The starting design is a 69-residue minibinder that lies across helices, strands and a loop of its target, an acetyltransferase (GNAT) domain-containing protein from Pontibacter.

Target sequence: MSITIRKIAPAYAGALASLSQQFGYNVSAEEMEQRIGQVLARKEHCGFVAIKADQIVGWIHGFHTFRLESEPFVEIGGLVVDQNFRRQGIGQQLVHKVNEWAADQSVGRLRVRCHTARTDTHVFYQKTGFTESKEQKVFDMPVTLQ

Starting design: MILYISKYGIVRDENGNKLPQSEISPYYVYSAKRAERKLPGTIEVEVSKDKPGETIIDAHDKAYEILKQ

Structure prediction before any mutation:
């Protein structure tokens, strides 16, 4: 069976939530539907699903960034592939789709951030064509909401 | 057989049990309508393995359009 790539859609929220839960992201179908809607409402964001054997087996999210201190890039915000469909090129095809989207935006760089301890993920991105550039500390501060 | 599809593409049997995608592929959809008595808020679909046709994923799009009102 070939792999088909489609844009994300609200109708896929149940499948996307279920896939994300395999990887510890606790998200309901209702919450996922809202997140899909937010992505689809912004031209700077893209999202795609992979379909194989009439099943939704993966998703990717990418977004175009504008920066004052550097040239813009497209960042991969998330990539999930069904555990039962690994090693079939699905992740690479999803990344390729975001690469094509970035080219359509005239953006010549993709960036992905991943935890330093996830060595299998590092190998995947290197094999897909990424080069490690740097490590960063991430700081969070709560915002007081009114 | 008869399945029920929510607005979000969650598929259930007539008893309300959630069915994973692996159990319902490669079924094809031959009819679809709003569920009137069982499982309100879904579409009722008749599915079969016998002849290729509309996929369950394509029926997700239909369910969303019908049920989002």
């Amino acid at each position: 069976m070939s792999i088909t790539i489609r844009k994300i859609a609200p109708a896929y929220a149940g499948a996307l939530a279920s896939l994300s839960q395999q990887f510890g992201y606790n998200v309901s179908a209702e919450e996922m539907e809202q997140r899909i809607g937010q992505v689809l409402a912004r031209k700077e964001h893209c999202g795609f699903v992979a379909i194989k054997a009439d099943q939704i087996v993966g998703w990717i999210h990418g977004f175009h960034t504008f920066r004052l201190e550097s040239e813009p890039f497209v960042e991969i915000g998330g990539l999930v592939v069904d555990q039962n469909f690994r090693r079939q090129g699905i992740g690479q095809q999803l990344v390729h789709k975001v690469n094509e989207w970035a080219a359509d935006q005239s953006v010549g760089r993709l960036r992905v951030r991943c935890h330093t301890a996830r060595t299998d993920t590092h190998v995947f991105y290197q094999k897909t064509g990424f080069t490690e550039s740097k490590e960063q500390k991430v700081f969070d501060m709560p915002v007081t909401l009114q | 057989m008869i399945l029920y599809i929510s607005k979000y593409g969650i598929v259930r049997d007539e008893n309300g049990n959630k069915l994973p995608q692996s159990e319902i592929s490669p079924y094809y959809v031959y009819s679809a309508k709003r569920a009137e008595r069982k499982l309100p808020g879904t579409i009722e679909v008749e599915v079969s393995k016998d002849k290729p046709g509309e996929t369950i994923i394509d029926a997700h799009d239909k369910a969303y359009e019908i049920l989002k009102q």

From the binder's first helix, Q21 rests on target Q55 and I56 and hydrogen bonds to the I56 backbone. From the second helix, I57 settles among target Y12, I51 and D54 through I56, D58 forms a salt bridge with target R6, and H60 and Y64 lie against target A11. In a binder loop, Y8 reaches target A13, G14, A29, E30 and E33. Nothing here is measured: the structures are computed, and each effect on binding is judged from the predicted interface. Each step edits the reference, meaning the best binder so far.

The first step changes S to A at position 25 and P to T at position 26. This variant is predicted to lose much of its affinity. In the reference, S25 hydrogen bonds to the backbone of target A53, and P26 grazes target D54 from the following loop. Alanine has no hydroxyl and threonine frees a backbone that proline restrains. Either could matter, but the variant has no reliable placement to examine.

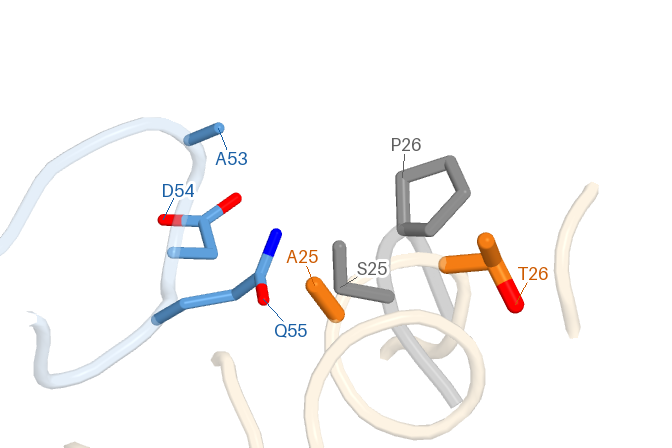
S to A at position 25 and P to T at position 26 beside target A53, D54 and Q55, with old side chains gray, new ones orange and target residues blue. Here and below, any dashes link polar atoms that lie close in one sampled model; the description keeps to bonds found in a majority of the models.

The next step makes T to S at position 42 and D to L at position 61. With these edits, binding would probably improve. Loop position 42 has no lasting contact before or after. On the second helix, D61 only skims target A9, A11 and Y12, whereas L61 packs against Y12. A nonpolar side chain plausibly suits this patch better than a carboxylate, though the leucine is not tested alone. Both edits enter the reference.

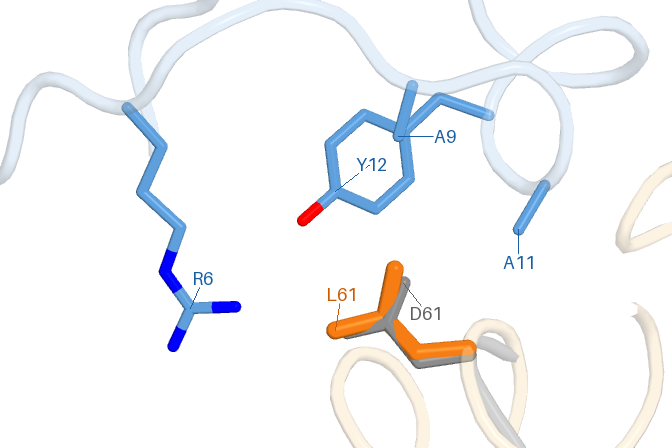
D to L at position 61, with target R6, A9, A11 and Y12.

The binder with S to D at position 22 and I to M at position 57 is expected to bind far less avidly than the reference. S22 has a backbone hydrogen bond to target Q55, and I57 fits among target Y12, I51, D54 and Q55. The variant finds no convincing pose. Flexible methionine may fill that space poorly, or the new negative charge may be unwelcome near target D54.

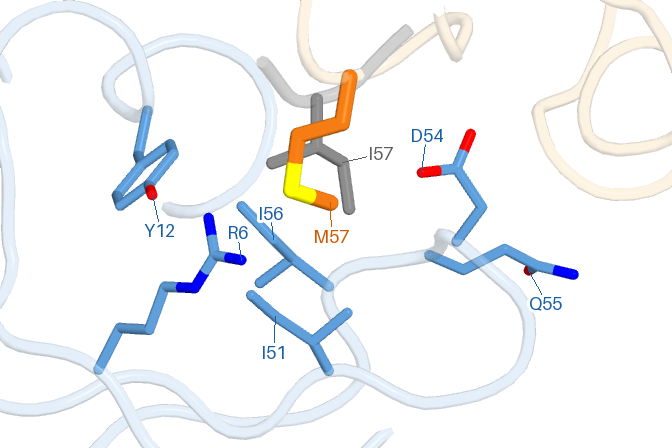
I to M at position 57, with target Y12, I51, D54 and Q55.

Changing Q to F at position 21 and I to G at position 57 brings a large predicted loss of affinity. Phenylalanine cannot reproduce glutamine's hydrogen bond to the backbone of target I56, and glycine leaves no side chain to cover target Y12 and I51. Both binder helices presumably lose a foothold, and the variant cannot be placed with confidence.

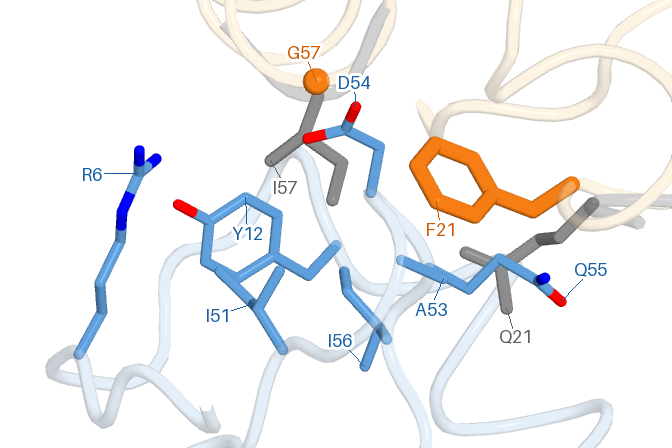
Q to F at position 21 and I to G at position 57, laid onto the reference pose near target Y12, I51, Q55 and I56.

With H to Y at position 60 and Y to N at position 64, binding would probably be severely compromised. H60 only brushes target A11, while Y64 covers target P10, A11 and E33 and hydrogen bonds to E33. Asparagine is likely too short to do the same, and tyrosine adds bulk at position 60. The resulting pose is too uncertain to separate these effects.

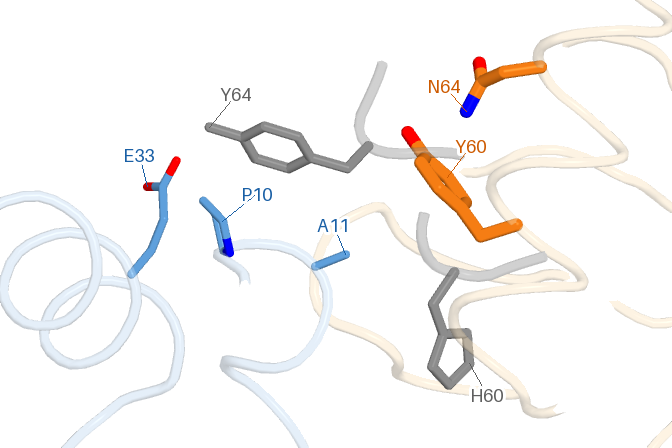
H to Y at position 60 and Y to N at position 64, laid onto the reference pose near target P10, A11 and E33.

A binder carrying Q to I at position 21 and Y to F at position 64 is predicted to bind much less avidly than the reference. Each edit removes a hydrogen-bonding group: the amide that meets the backbone of target I56, and the hydroxyl that meets target E33. No dependable pose emerges, which suggests that nonpolar bulk is insufficient at one or both sites.

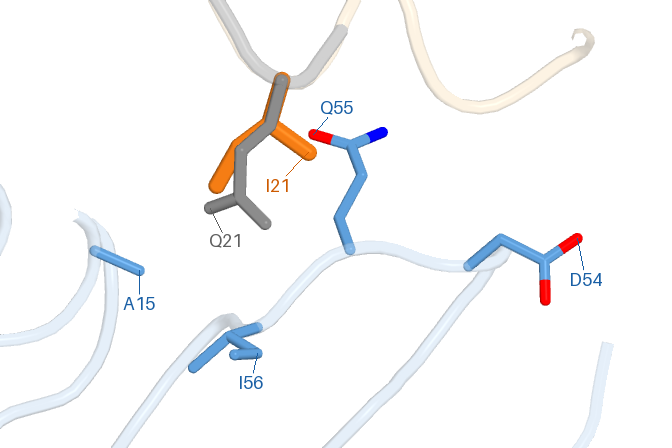
Q to I at position 21, laid onto the reference pose near target A15, D54, Q55 and I56.

The variant with Y to T at position 8 and S to Y at position 25 loses predicted affinity. T8 keeps the backbone hydrogen bond with target G14 and still touches A13 and E33, but gives up A29 and E30. Y25 lies on target D54 and Q55, as the reference serine does. Elsewhere, binder Y64 parts from target E33. Thinner contact there may contribute, though the cost cannot be assigned to either edit.

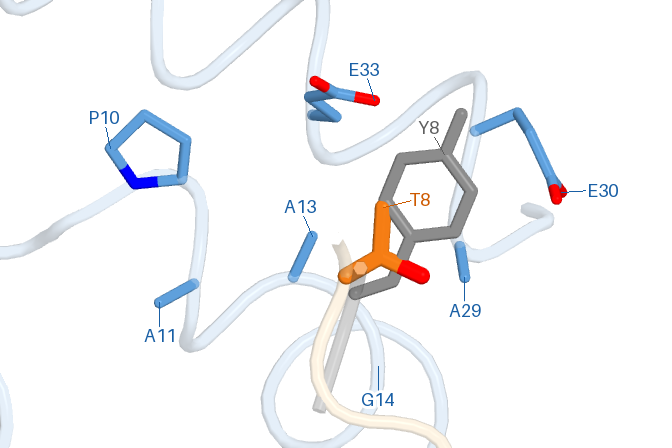
Y to T at position 8, with target A13, G14, A29, E30 and E33.

If H to Q at position 60 were made alone, binding would probably suffer badly. The histidine makes only glancing contact with target A11, yet the glutamine variant has no trustworthy placement. So small a contact does not explain so large an effect.

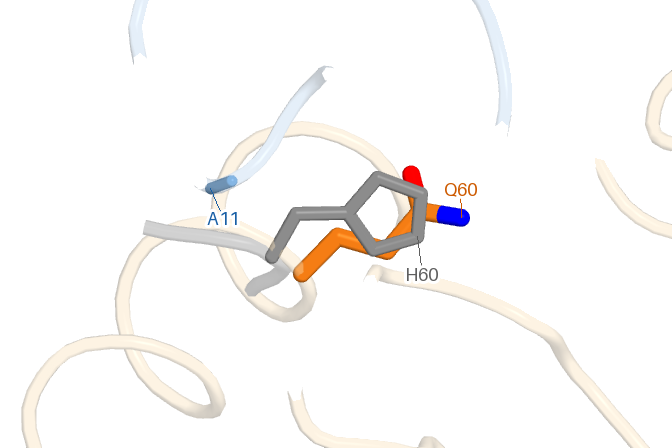
H to Q at position 60, with target A11.

The binder with Q to H at position 21 is expected to hold the target far less avidly than the reference. H21 hydrogen bonds to target Q55 and the A53 backbone, but loses both the packing and the hydrogen bond to target I56. Binder I56 and I57 gain backbone bonds to target D54, and binder Y8 bonds to target E33, while binder S25 leaves target D54 and Q55. The new bonds apparently cannot replace the arrangement that glutamine supports.

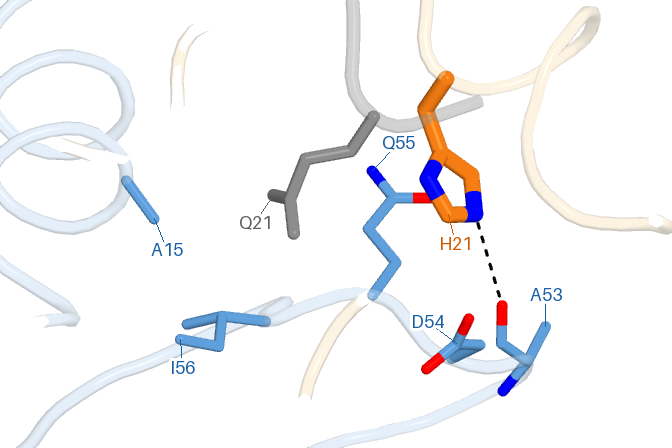
Q to H at position 21, with target A53, D54, Q55 and I56.

Next come Q to L at position 21 and S to K at position 25, and computed affinity falls sharply. Leucine is close to glutamine in size, but its side chain cannot hydrogen bond to target I56. Lysine puts a long, charged chain where serine sits against target D54 and Q55. Either could account for the lack of a settled pose.

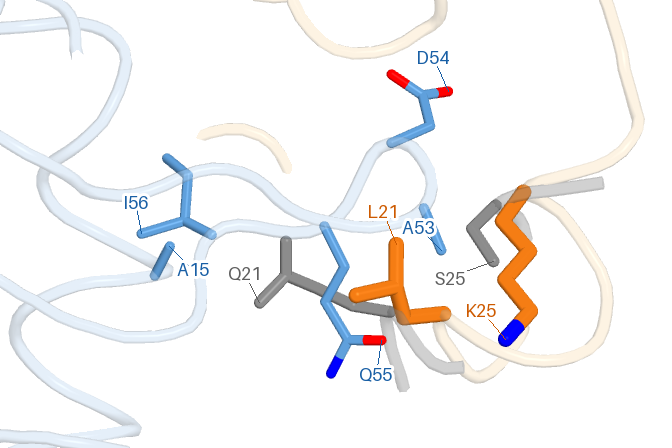
Q to L at position 21 and S to K at position 25, with target A53, D54, Q55 and I56.

Making G to M at position 9 and L to V at position 61 would probably weaken binding greatly. G9, in the binder's second strand, just reaches target A11, and L61 rests on target Y12. Methionine may crowd the interface, and the shorter valine may fall short of the ring. The variant's placement is too doubtful to check either idea.

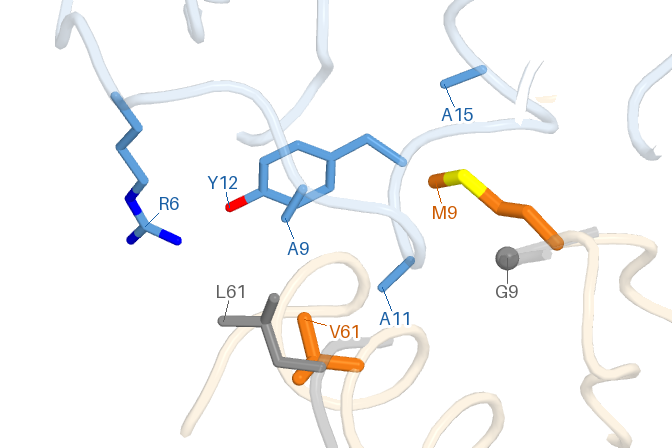
G to M at position 9 and L to V at position 61, with target A9, A11, Y12 and A15.

With I to T at position 10 and P to S at position 40, the binder is predicted to bind far less avidly than the reference. I10, in the second strand, lightly touches target G14 and A29. T10 has no steady contact, nor does either residue at loop position 40. Yet the pose shifts: binder Y8 loses target A13, G14 and A29, binder G53 bonds to target D54, and binder E54 meets target T4 and R6. The original residues may help by holding the binder in shape.

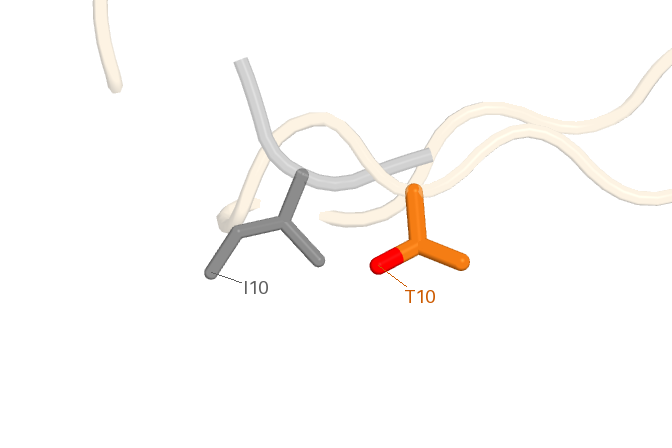
I to T at position 10, with the reference binder laid onto the variant's pose.

The variant with Y to K at position 64 loses a great deal of predicted affinity. Lysine could in principle pair with target E33, the tyrosine's hydrogen-bond partner, but no clear pose forms. The broad ring lying over target P10 and A11 seems to supply something a complementary charge does not.

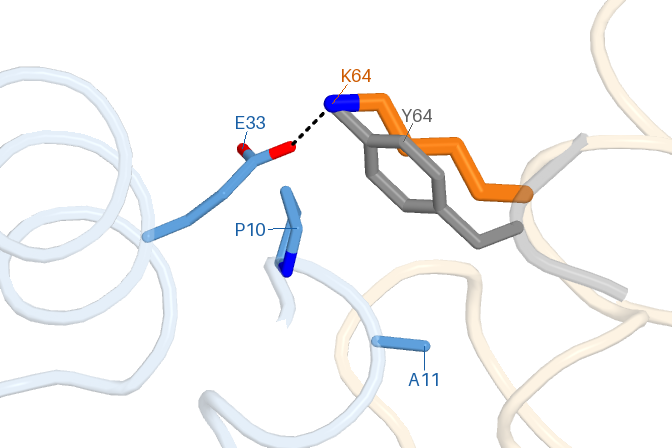
Y to K at position 64, with target P10, A11 and E33.

If I to L at position 57 were made, binding would probably be heavily compromised. Isoleucine nestles among target Y12, I51, D54 and Q55, while the leucine variant cannot be reliably positioned. The two side chains are equal in size and both nonpolar, so the position of the branch is the likely issue.

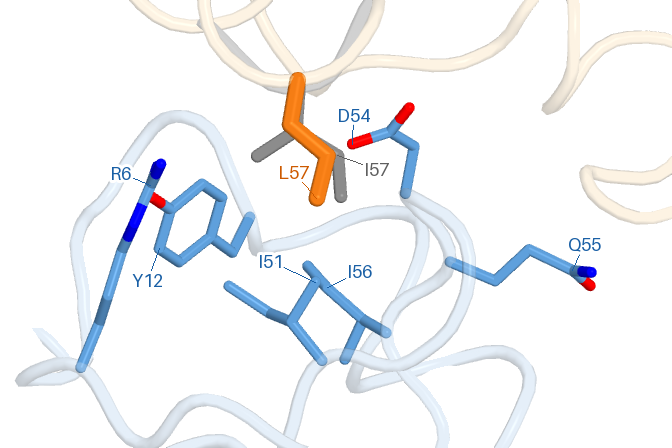
I to L at position 57, with target Y12, I51, D54 and Q55.

The binder with Y to A at position 8 and S to A at position 25 is expected to bind more avidly than the reference. A8 keeps the backbone hydrogen bond with target G14 and touches A29 and E33, while A25 stays against target D54 and Q55. Binder K7, I10 and Q21 gain packing against target E33, A29 and A15 respectively, although binder Y64 loses its hydrogen bond to E33. A small residue at position 8 may let its neighbours approach, and alanine may steady the first helix. The edits share the credit, and both are carried forward.

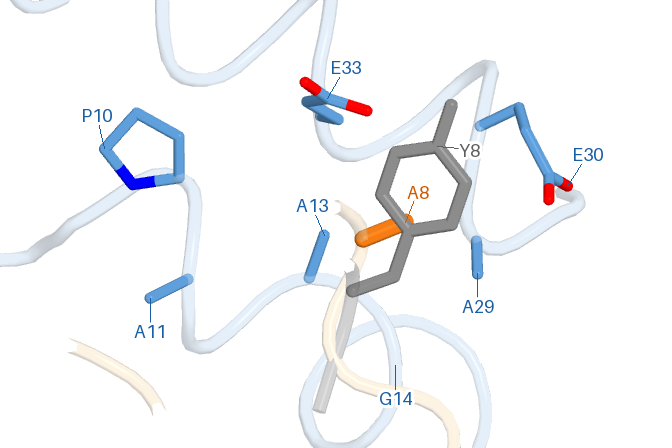
Y to A at position 8, with target A13, G14, A29 and E33.

Changing K to Y at position 7 and L to F at position 61 costs much of the predicted affinity. K7 forms a salt bridge from its loop to target E33, whereas Y7 merely grazes target A11. F61 keeps target Y12 and adds A9. Binder H60 and Y64 gain hydrogen bonds, but binder A8, Q21 and A25 each lose some packing. The missing charge pair, or a bulky ring nudging the binder aside, could be responsible.

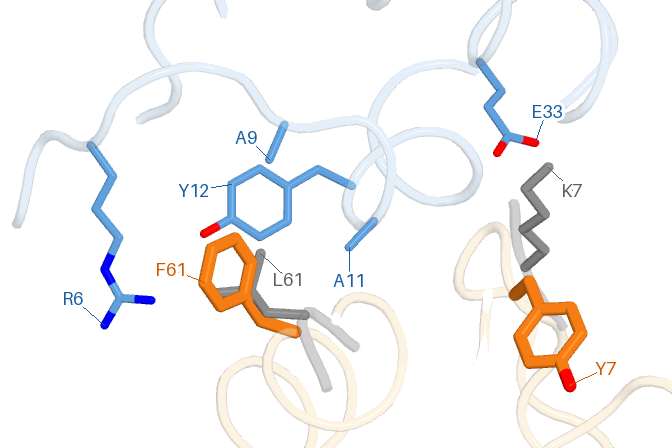
K to Y at position 7 and L to F at position 61, with target A9, A11, Y12 and E33.

With S to Q at position 22, binding would probably be about unchanged. Both residues make only marginal contact with target Q55 from the first helix, so the longer neutral side chain appears to be tolerated without adding anything. The reference keeps serine.

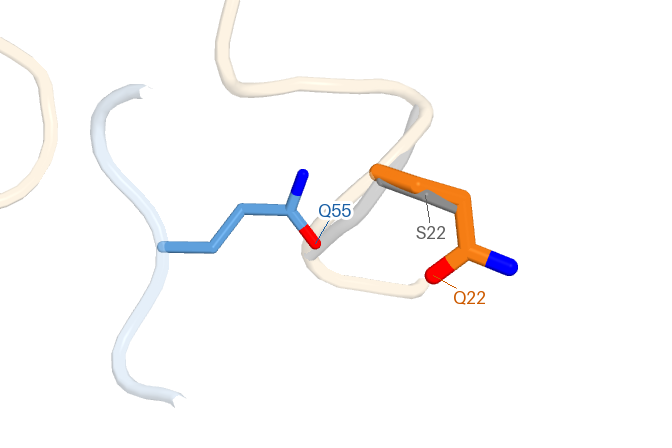
S to Q at position 22, with target Q55.

A binder with Q to M at position 21 and I to L at position 57 is predicted to bind much less avidly than the reference. M21 only skims target A15, D54 and Q55, and the hydrogen bond to target I56 is gone. L57 still meets target Y12, I51 and D54, trading Q55 for I56. Both edits may hurt, since leucine alone fares badly in an earlier step.

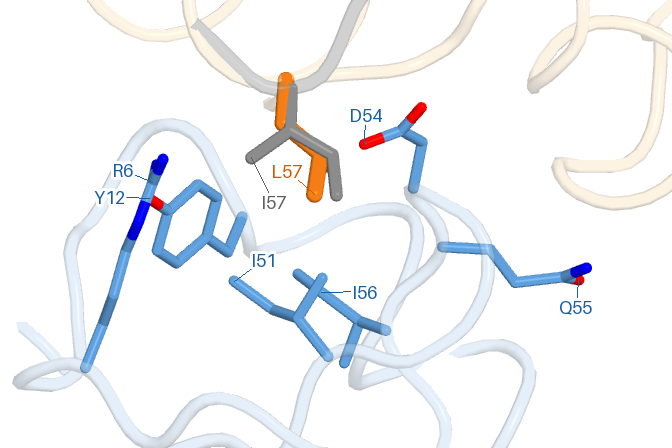
I to L at position 57, with target Y12, I51, D54, Q55 and I56.

The variant with H to M at position 60 gains predicted affinity. Methionine, like histidine, hardly touches target A11. Elsewhere, binder A8 adds a backbone hydrogen bond with target A13, and binder I57 reaches target I56. Binder K7 and A8 lose packing against target E33, and A8 also leaves target A29. Methionine favors helices and may subtly reseat the binder, but its own contact does not explain the gain. The edit is kept.

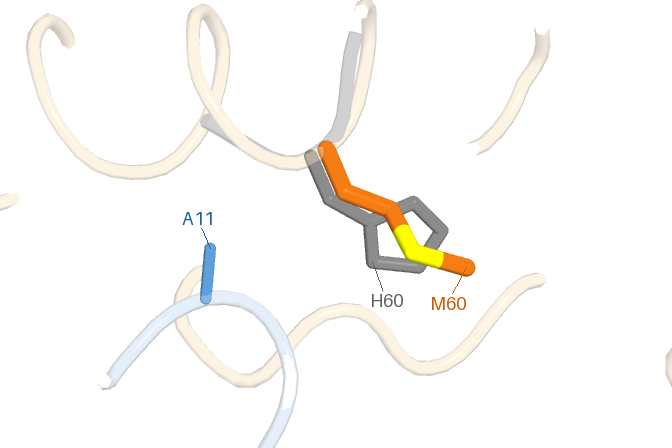
H to M at position 60, with target A11.

The best design overall is this last reference: MILYISKAGIVRDENGNKLPQSEIAPYYVYSAKRAERKLPGSIEVEVSKDKPGETIIDAMLKAYEILKQ

It carries Y to A at position 8, S to A at position 25, T to S at position 42, H to M at position 60 and D to L at position 61. Its interface is modelled with confidence, and it is predicted to bind far better than the starting design.

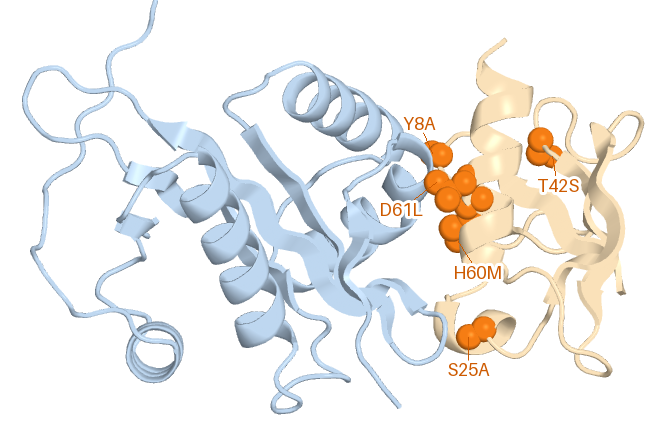
The whole final complex, with the target pale blue, the binder pale orange and side chains that differ from the start as orange spheres.

The predictions favor a binder that holds the target's I51 to I56 segment with glutamine at position 21, hydrogen bonded to the target I56 backbone, and isoleucine at position 57, packed against target Y12 and I51. Every variant that replaces either fares far worse, even with leucine for isoleucine. Along the second helix, they favor leucine at 61 against target Y12, tyrosine at 64 over target P10 and A11, and methionine at 60 rather than histidine or glutamine.

Around this core, the favored design pairs alanines at 8 and 25, the first making backbone hydrogen bonds with target A13 and G14 and the second resting on target D54 and Q55. Position 22 accepts serine or glutamine. Salt bridges join binder K7 to target E33 and binder D58 to target R6, though neither is tested alone. The predictions argue against histidine or nonpolar residues at 21, a different shape at 57 and lysine at 64. More tentatively, since these edits come in pairs, they also discourage disturbing binder K7, G9, I10 or the loop prolines at 26 and 40.